An acidic side chain, a lone aspartate in a loop, is the most distinctive feature of this site. It belongs to a transcriptional antiterminator from Shewanellaceae, and the binder facing it is an antibody Fv, with a heavy chain (HC) and a light chain (LC). Every structure here is modelled, and every gain, loss or absence of change in binding is a computational estimate, not a measurement.

Target sequence: MMTPYQPISCSLYDQIELACIKGKTIKIELLDGSEITAVPKTTETHSDKNEYLVLTNAEQEVSIRLDLIAMLHFCL
Starting Fv, heavy then light variable domain: VH: EVQLVESGAEVKKPGSSVKVSCKASGGYFRLSLITWVRQAPGQGLEWVGGFEIILDKINYAQKFQGRVTITADESTSTAYMELTSLTSEDTAVYYCARMPGLVIFSNNPWGQGTLVTVSS VL: DIQLTQSPSSLSASVGDRVTITCQASQDIDAYLNWYQQKPGKAPNLLIYDVSKLQTGVPSRFRGSGSGTDFTFTISSLQPEDIATYYCQQNYDYPITFGQGTRLEIK

Predicted complex (target, then binder):
């Protein structure tokens, strides 16, 4: 396995699900401190059995494995 | 629209080194898995190594271990591959590529390729 | 190292034909298999990732399936622009490896 999945907290998972339900633009902080501003759409389980957050901004779709997400910022 | 643009073709003598650059445009460089793949004339694709930049994690194919170094400069969004102790068997086109990894983008481009010719 | 073996090594088909290429892995790689297209003189281009997911902008005539050790790539109706060499690639474990390629020509 190239990079093993690390389970995220139930609290973070619940926040991710809530963000997808609300469907508004948020800031997503990653483990390295970088940020993505995007609209969360849904979570998906891929063929690797890991969960990904599907994001959109403007014309792009990006799927991010959940264990790269450090925190969400709901402001704005 | 991420694009990868590589440095120009190089002609090298046996025993020397080459350093190929790969400049990414369009953002999100830090989220990328940047890999290096070479193709000798008339041959298939051979993975050289890759850099999972967000994890600061580098892996090399065993064949190149000890003579390849892969680096990245985040301030210029540029990846580099340096191959030392060149022989004629290293003559190939060297591609950089963004491949699917922990982050999957809507586009996953390859560079245009850099021909490295090793001849005496 | 995980070895990928493609079949056939080359094939020739007519416009409109259904084309099938297979890729066999030397061990179970779950669903960590991608397909690339390389036209003559060009860099490879990702078509399919995660066995069956189409990269954005890739026509729906391209299709992938399989799991474990046996994977299939299909073009439902061959077009003239599909002349290329096709490669499977695994990212289950390092080192990343490619199949030997399948050269596709139009009759």

Residues are numbered sequentially along each chain, not by an antibody scheme. The aspartate is target D32. In the starting model, HC R30 in CDR-H1 forms a salt bridge with it. Nearby, target L30 and I36 offer greasy surface, the strand from Q60 to R65 runs along CDR-H3, and the target's first residues, M1 to T3, lie between the two antibody chains. Each trial changes the current lead, which is the best design so far by predicted binding.

Trial 1: HC L102F

Q: HC position 102 lies in CDR-H3. What does L102F, which trades leucine for a larger aromatic residue, do to predicted binding?

A: Predicted binding is greatly reduced, so the starting design remains the current lead. There, HC L102 packs against target T3, R65 and L68, and its backbone hydrogen-bonds with the backbone of R65. With phenylalanine, the model finds no placement it can trust, so no new contacts can be read. A plausible inference is that the ring is too bulky for the space leucine fills.

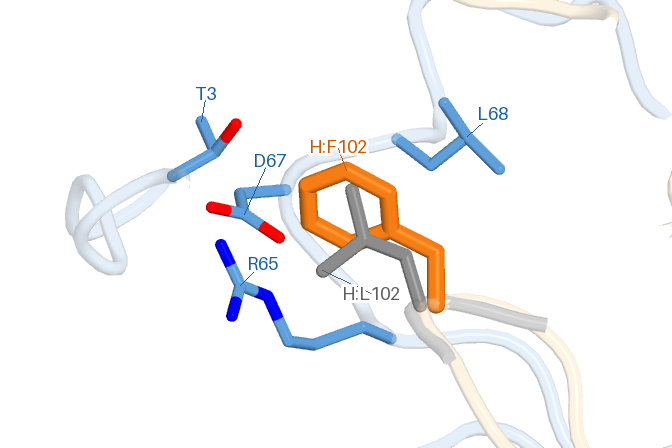
HC L102F with target T3, R65, D67 and L68; the old side chain is gray, the new one orange and the target's residues blue. Here and below, any dashes link polar atoms that lie close in one sampled model; the text follows the consensus of the predictions, so the two can differ.

Trial 2: HC Y28L

Q: HC Y28 sits in CDR-H1. How does the starting design fare with the mutation Y28L, which removes both the ring and its hydroxyl?

A: Predicted binding is improved, and Y28L is carried forward in a new current lead. The tyrosine packs on target I36 and hydrogen-bonds to N57. The leucine gives up that hydrogen bond but still covers I36 and now reaches Q60. Some contacts elsewhere disappear, including one between HC E52 and target T3. The likely reason for the gain is that a purely hydrophobic side chain suits I36.

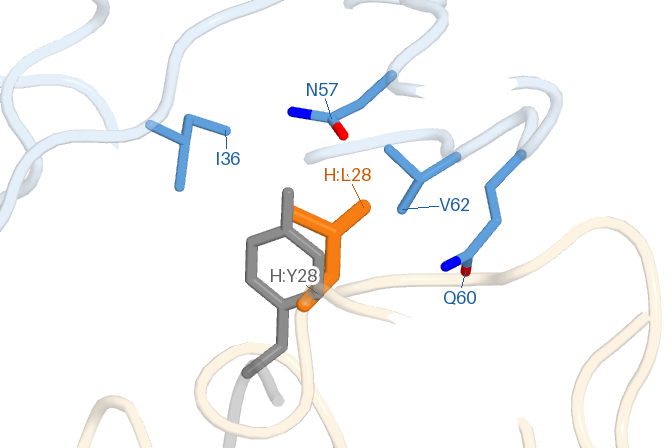
HC Y28L with target I36, N57, Q60 and V62.

Trial 3: LC K53R

Q: LC K53 is in CDR-L2. Does K53R, which swaps one positively charged residue for another, change the outlook?

A: Predicted binding is essentially unchanged, and the current lead keeps its lysine. LC K53 hydrogen-bonds to target H46. The arginine instead packs on H46 and forms a salt bridge with target E44, while LC D50 gains contacts with target S47. Since both side chains carry a positive charge, either one probably suits this edge of the site.

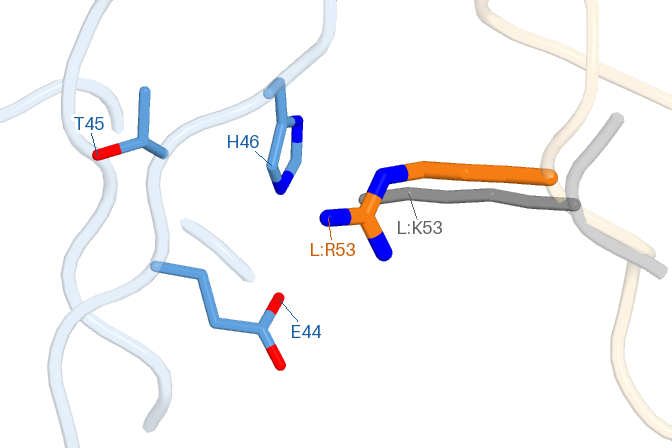
LC K53R with target E44, T45 and H46.

Trial 4: HC R30S, LC N91Y, LC D93M

Q: Three mutations arrive together: R30S in CDR-H1 of HC, and N91Y and D93M in CDR-L3 of LC. Where does predicted binding go?

A: It is greatly reduced, and the current lead stands. HC R30 has a salt bridge with target D32 and also contacts S34; the serine holds neither steadily. LC N91 only grazes target M2, whereas the tyrosine packs on it. LC D93 loses its contacts with target M1 when it becomes methionine. The missing positive charge opposite D32 is a reasonable suspect, but this trial cannot separate the three mutations.

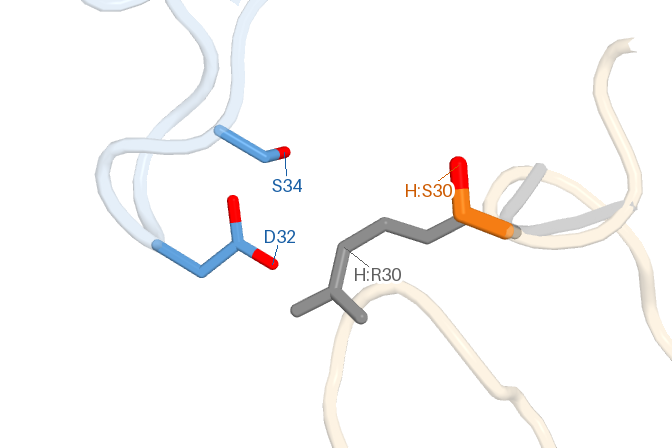
HC R30S with target D32 and S34.

Trial 5: LC D30N

Q: LC D30 is in CDR-L1. What follows from D30N, which removes a negative charge while keeping a similar size?

A: Predicted binding is unchanged, to within a small margin, and the mutation is not adopted here. The aspartate has no lasting contact with the target, and the asparagine makes only glancing ones with target S47 and D48. A few HC contacts appear elsewhere, such as a hydrogen bond from HC R98 to target Q60. The new contacts at position 30 are probably too slight to matter.

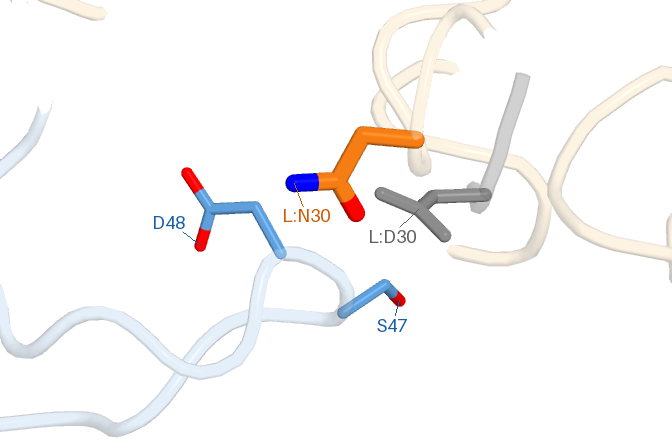
LC D30N with target S47 and D48.

Trial 6: HC I54L, HC S106D, LC D30N

Q: D30N returns in LC, now joined by I54L in CDR-H2 and S106D in CDR-H3 of HC. What does the trio do?

A: Predicted binding is improved, and all three mutations are carried into a new current lead. HC I54 packs on target L30 alone, while the leucine also reaches D32 and L68. HC S106 pairs with target E61 backbone to backbone; the aspartate keeps that pairing, and its side chain adds a hydrogen bond to the E61 backbone. LC D30N looks neutral by itself, so the gain probably involves one or both HC mutations, though nothing here says which.

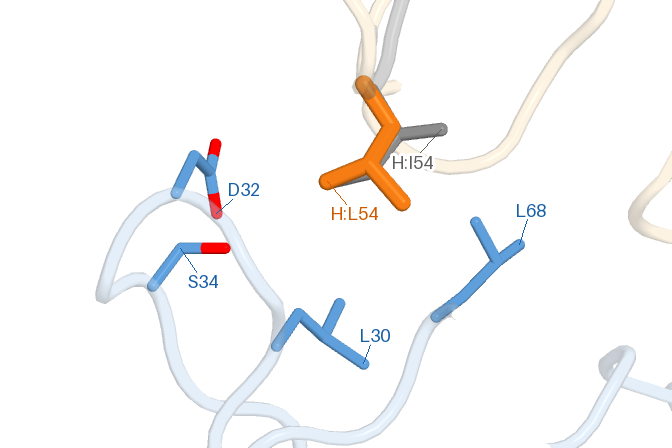
HC I54L with target L30, D32, S34 and L68.

Trial 7: HC L31F, HC R98N, HC I104L

Q: Three HC mutations come next: L31F in CDR-H1, with R98N and I104L in CDR-H3. Does the current lead tolerate them?

A: Not according to the model: predicted binding is greatly reduced, and the lead is kept. Beforehand, HC L31 lightly touches target L30, I36 and I64, HC R98 brushes Q60, and HC I104 pairs through its backbone with target S63. Afterwards the complex has no dependable modelled arrangement, so the contacts cannot explain the loss or assign it to one mutation.

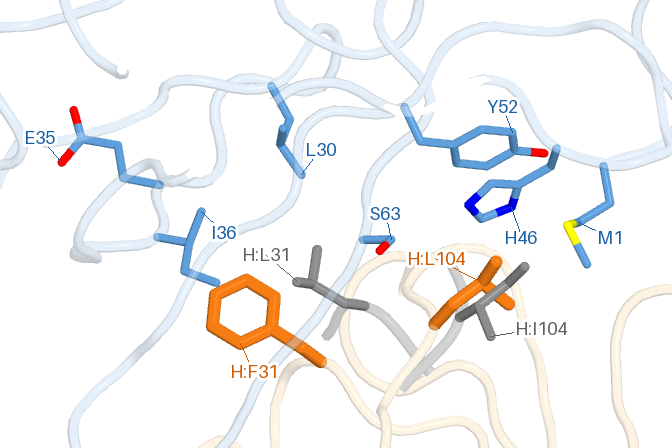
HC I104L and L31F with target M1, L30, E35, I36, H46, Y52 and S63.

Trial 8: HC L102P

Q: HC position 102 is tested again, this time with L102P, a compact and rigid replacement. What is the effect?

A: Predicted binding is unchanged, give or take a little, and the current lead retains leucine. The proline keeps the backbone hydrogen bond with target R65 and still packs on that residue, but it drops the leucine's contacts with T3 and L68. HC L55 now packs on both of those, which may make up for the loss.

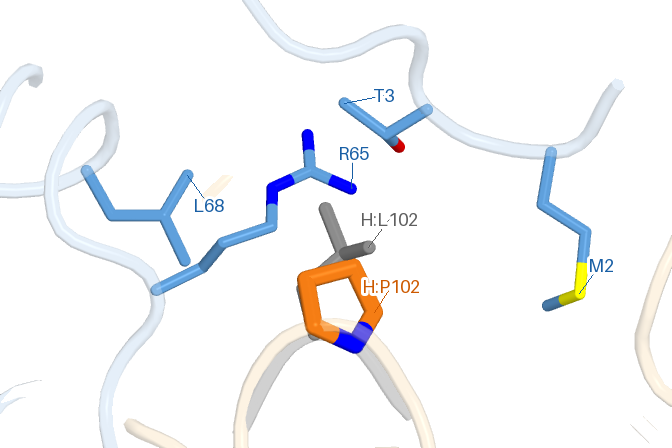
HC L102P with target M2, T3, R65 and L68.

Trial 9: HC L28K, HC L54W, HC D106E

Q: Three HC positions already altered in the lead change once more: L28K in CDR-H1, L54W in CDR-H2 and D106E in CDR-H3. What is predicted?

A: Predicted binding is greatly reduced, leaving the current lead in place. In that lead, HC L28 covers target I36, HC L54 packs on L30, D32 and L68, and HC D106 holds E61. None of the replacements has a contact that can be relied on, because the predicted pose is too uncertain. A charged lysine is a poor match for greasy I36, which may contribute, but the three effects remain tangled.

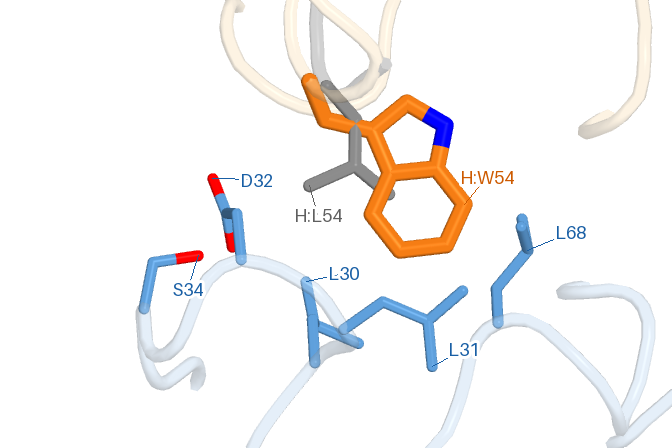
HC L54W, with the variant laid onto the earlier design's pose, and target L30, L31, D32, S34 and L68.

Trial 10: HC G26K, HC L31F, LC Y92F

Q: What happens when G26K and L31F in CDR-H1 of HC are combined with Y92F in CDR-L3 of LC?

A: Predicted binding is reduced, and the current lead is retained. HC K26 still only skims the target, near E59 and Q60. HC F31 packs more firmly on target L30 and I36 than leucine does. Against that, LC F92 lacks the backbone pairing with target M2 that LC Y92 has, and HC L102 loses its contacts with R65. The losses may outweigh the gains, but no single mutation can be blamed.

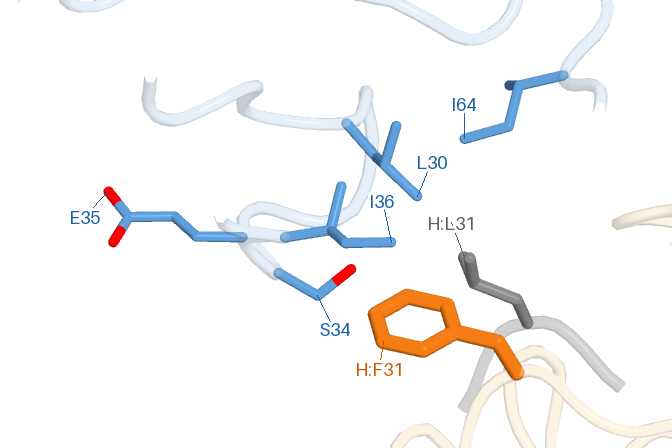
HC L31F with target L30, S34, E35, I36 and I64.

Trial 11: HC G26E, HC L54H, LC Y92L

Q: This trio puts G26E in CDR-H1 and L54H in CDR-H2 of HC, with Y92L in CDR-L3 of LC. How does it compare with the lead?

A: Predicted binding is reduced, so the lead does not move. HC E26 touches target Q60 as faintly as glycine does, and LC L92 preserves the backbone pairing with target M2. The clearest local change is at HC 54, where leucine's packing on target L30, D32 and L68 gives way to weak histidine contacts. Histidine's greater polarity may suit L30 less well, though the mutations are not separated.

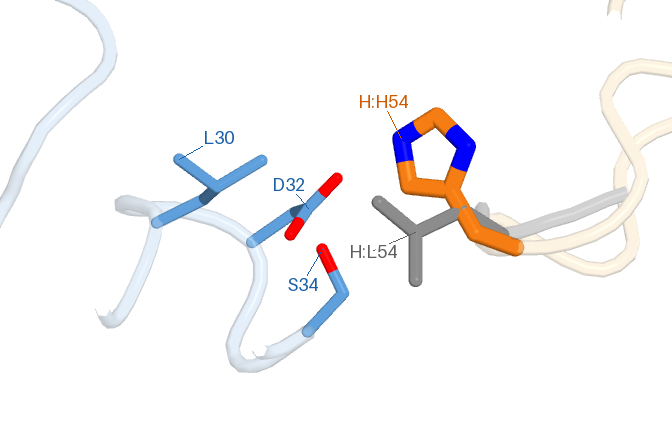
HC L54H, with the old binder laid onto the new pose, and target L30, D32 and S34.

Trial 12: HC R30A

Q: HC R30 is now changed alone, by R30A, which cuts a long charged side chain down to a methyl group. What is the result?

A: Predicted binding is greatly reduced, and the current lead keeps arginine. HC R30 packs on target D32 and S34 and forms the salt bridge with D32; alanine makes no stable contact with the target. Other contacts shift too, including the loss of the backbone bond between HC L102 and target R65. With only one mutation present, the drop belongs to R30A, most likely because nothing now answers the charge on D32.

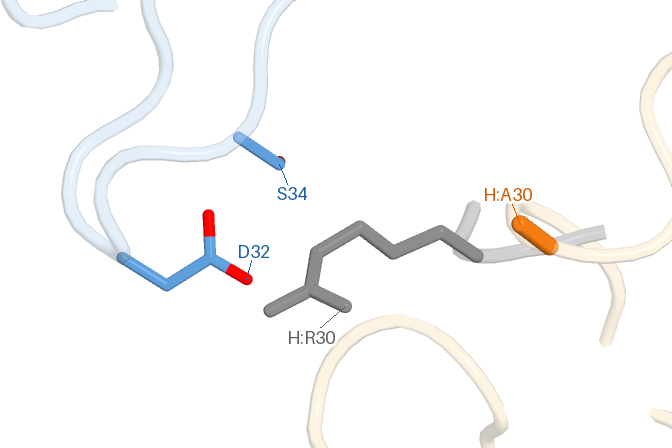
HC R30A with target D32 and S34.

Trial 13: LC K53R

Q: LC K53R gets a second test, now on the improved lead. Does the new background alter its effect?

A: No, predicted binding is again about unchanged, and lysine stays in the lead. As before, a hydrogen bond to target H46 is exchanged for packing on H46 plus a salt bridge with target E44. LC Y94 also picks up a contact with target M1. Keeping the positive charge seems to be enough here.

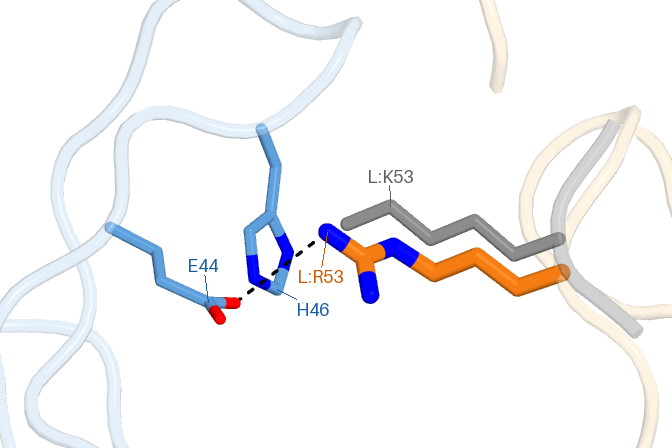
LC K53R with target E44 and H46.

Trial 14: LC D93M

Q: LC D93M, earlier seen only in company, is now made alone in CDR-L3. What does exchanging a charged side chain for a hydrophobic one do?

A: Predicted binding is unchanged or nearly so, and the current lead keeps aspartate. The side chain of LC D93 hydrogen-bonds to the backbone of target M1 and packs on that residue. Methionine loses the hydrogen bond but keeps the packing. Hydrophobic contact with M1 probably offsets the lost polar one.

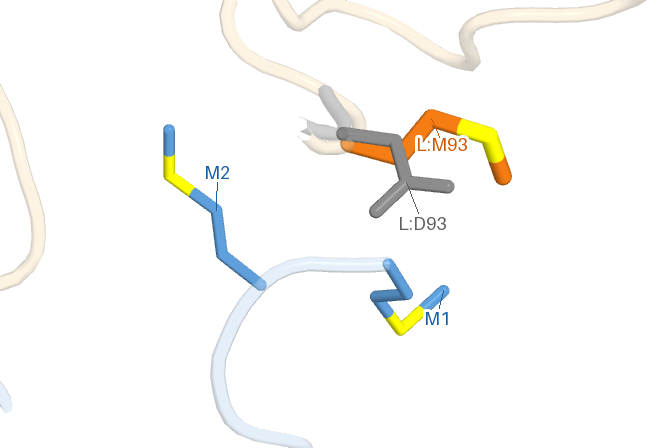
LC D93M with target M1 and M2.

Trial 15: LC D93L

Q: What if the same LC position takes a branched hydrophobic residue, through D93L?

A: This too leaves predicted binding roughly unchanged, and the lead is not replaced. Leucine, like methionine, gives up the hydrogen bond to the backbone of target M1 while still packing against M1. The position seems to accept either a polar or a greasy partner for that residue.

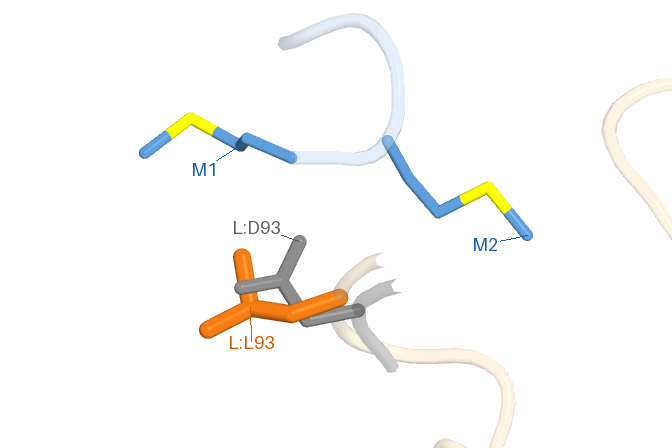
LC D93L with target M1 and M2.

Trial 16: HC L102Y

Q: HC position 102 receives another aromatic residue, this time one with a hydroxyl group, through L102Y. Is that an advantage?

A: Predicted binding is reduced, and leucine remains in the current lead. Yet the tyrosine has more local contacts: it packs on target M2, T3, R65 and L68 and hydrogen-bonds with M1 and T3. It lacks leucine's backbone bond with R65, and HC L54 no longer packs on L68. The contact list alone does not settle the matter, but the bulk of the ring may again be the difficulty.

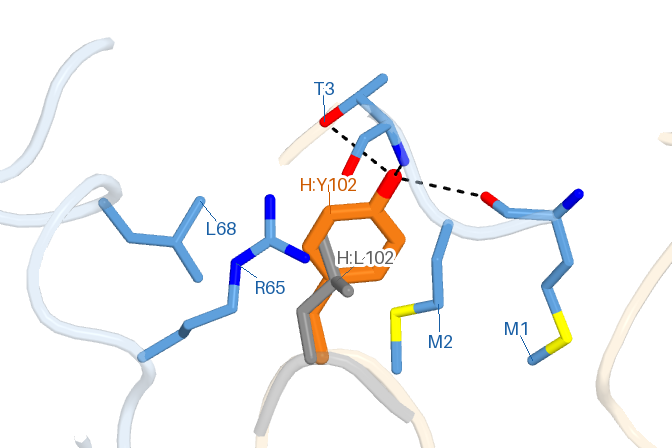
HC L102Y with target M1, M2, T3, R65 and L68.

Trial 17: HC G27L, HC R30Y, HC I104L

Q: G27L and R30Y in CDR-H1 are combined with I104L in CDR-H3, all in HC. Where does this leave predicted binding?

A: It is greatly reduced, and the current lead is unchanged. The whole pose shifts. HC G27 loses its backbone hydrogen bond to target Q60, and HC Y30 leaves D32 for faint contacts around E35, I36, T37 and N57. HC L104 keeps its backbone pairing with S63 and adds packing on Y52. The loss of arginine's charge is a likely contributor, given the result of R30A alone, but the other two mutations may add to it.

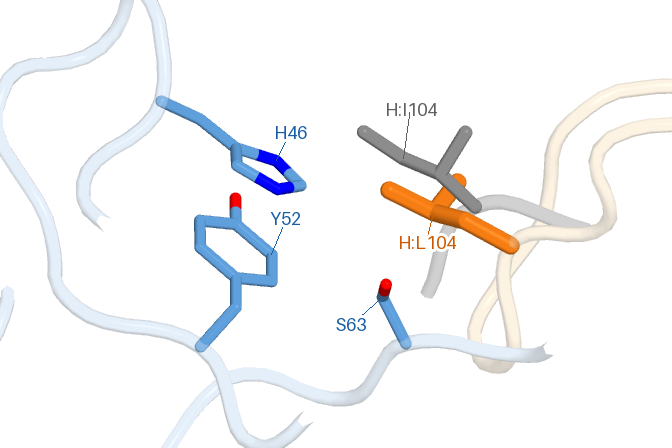
HC I104L with target H46, Y52 and S63.

The best design overall

The lead from trial 6 is the overall best. It carries HC Y28L, I54L and S106D together with LC D30N, and its predicted binding is greatly improved over the start, with a confidently modelled interface.

Final Fv, heavy then light variable domain: VH: EVQLVESGAEVKKPGSSVKVSCKASGGLFRLSLITWVRQAPGQGLEWVGGFEILLDKINYAQKFQGRVTITADESTSTAYMELTSLTSEDTAVYYCARMPGLVIFDNNPWGQGTLVTVSS VL: DIQLTQSPSSLSASVGDRVTITCQASQDINAYLNWYQQKPGKAPNLLIYDVSKLQTGVPSRFRGSGSGTDFTFTISSLQPEDIATYYCQQNYDYPITFGQGTRLEIK

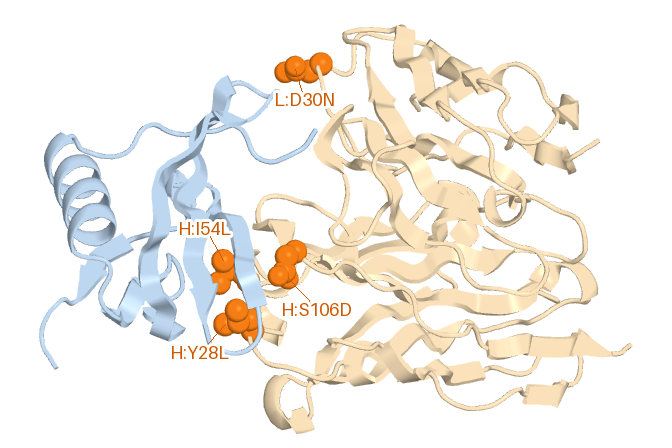
The whole final complex, with the target pale blue, the binder pale orange and the side chains that differ from the start as orange spheres.

What this target wants from a binder

The predictions favor, above all, a positive charge facing target D32. HC R30 supplies it, and alanine alone brings a large predicted loss; serine and tyrosine also fail, though in company. Lysine is untested there.

Around that charge, the predictions favor aliphatic side chains. Leucine at HC 28 suits target I36. Leucine at HC 54 covers L30 and L68 and belongs to an improving trio, while tryptophan and histidine appear only in losing ones. At HC 102, leucine or proline serves, and the aromatic residues phenylalanine and tyrosine are best avoided.

CDR-H3 also pairs by backbone with the target strand at E61, S63 and R65, so its shape deserves protection. Aspartate at HC 106 adds a hold on the E61 backbone, although its own share of the gain is unknown. Changes at HC 26, 27, 31, 98 and 104 occur only in losing combinations, which is a reason for caution, not a verdict on each.

The light chain is more forgiving where it is tested singly. LC 53 works with lysine or arginine near target H46 and E44, LC 93 accepts aspartate, methionine or leucine against M1, and LC 30 can be aspartate or asparagine. LC 92 pairs by backbone with M2, and its replacements are seen only in losing trios, so its tolerance remains open.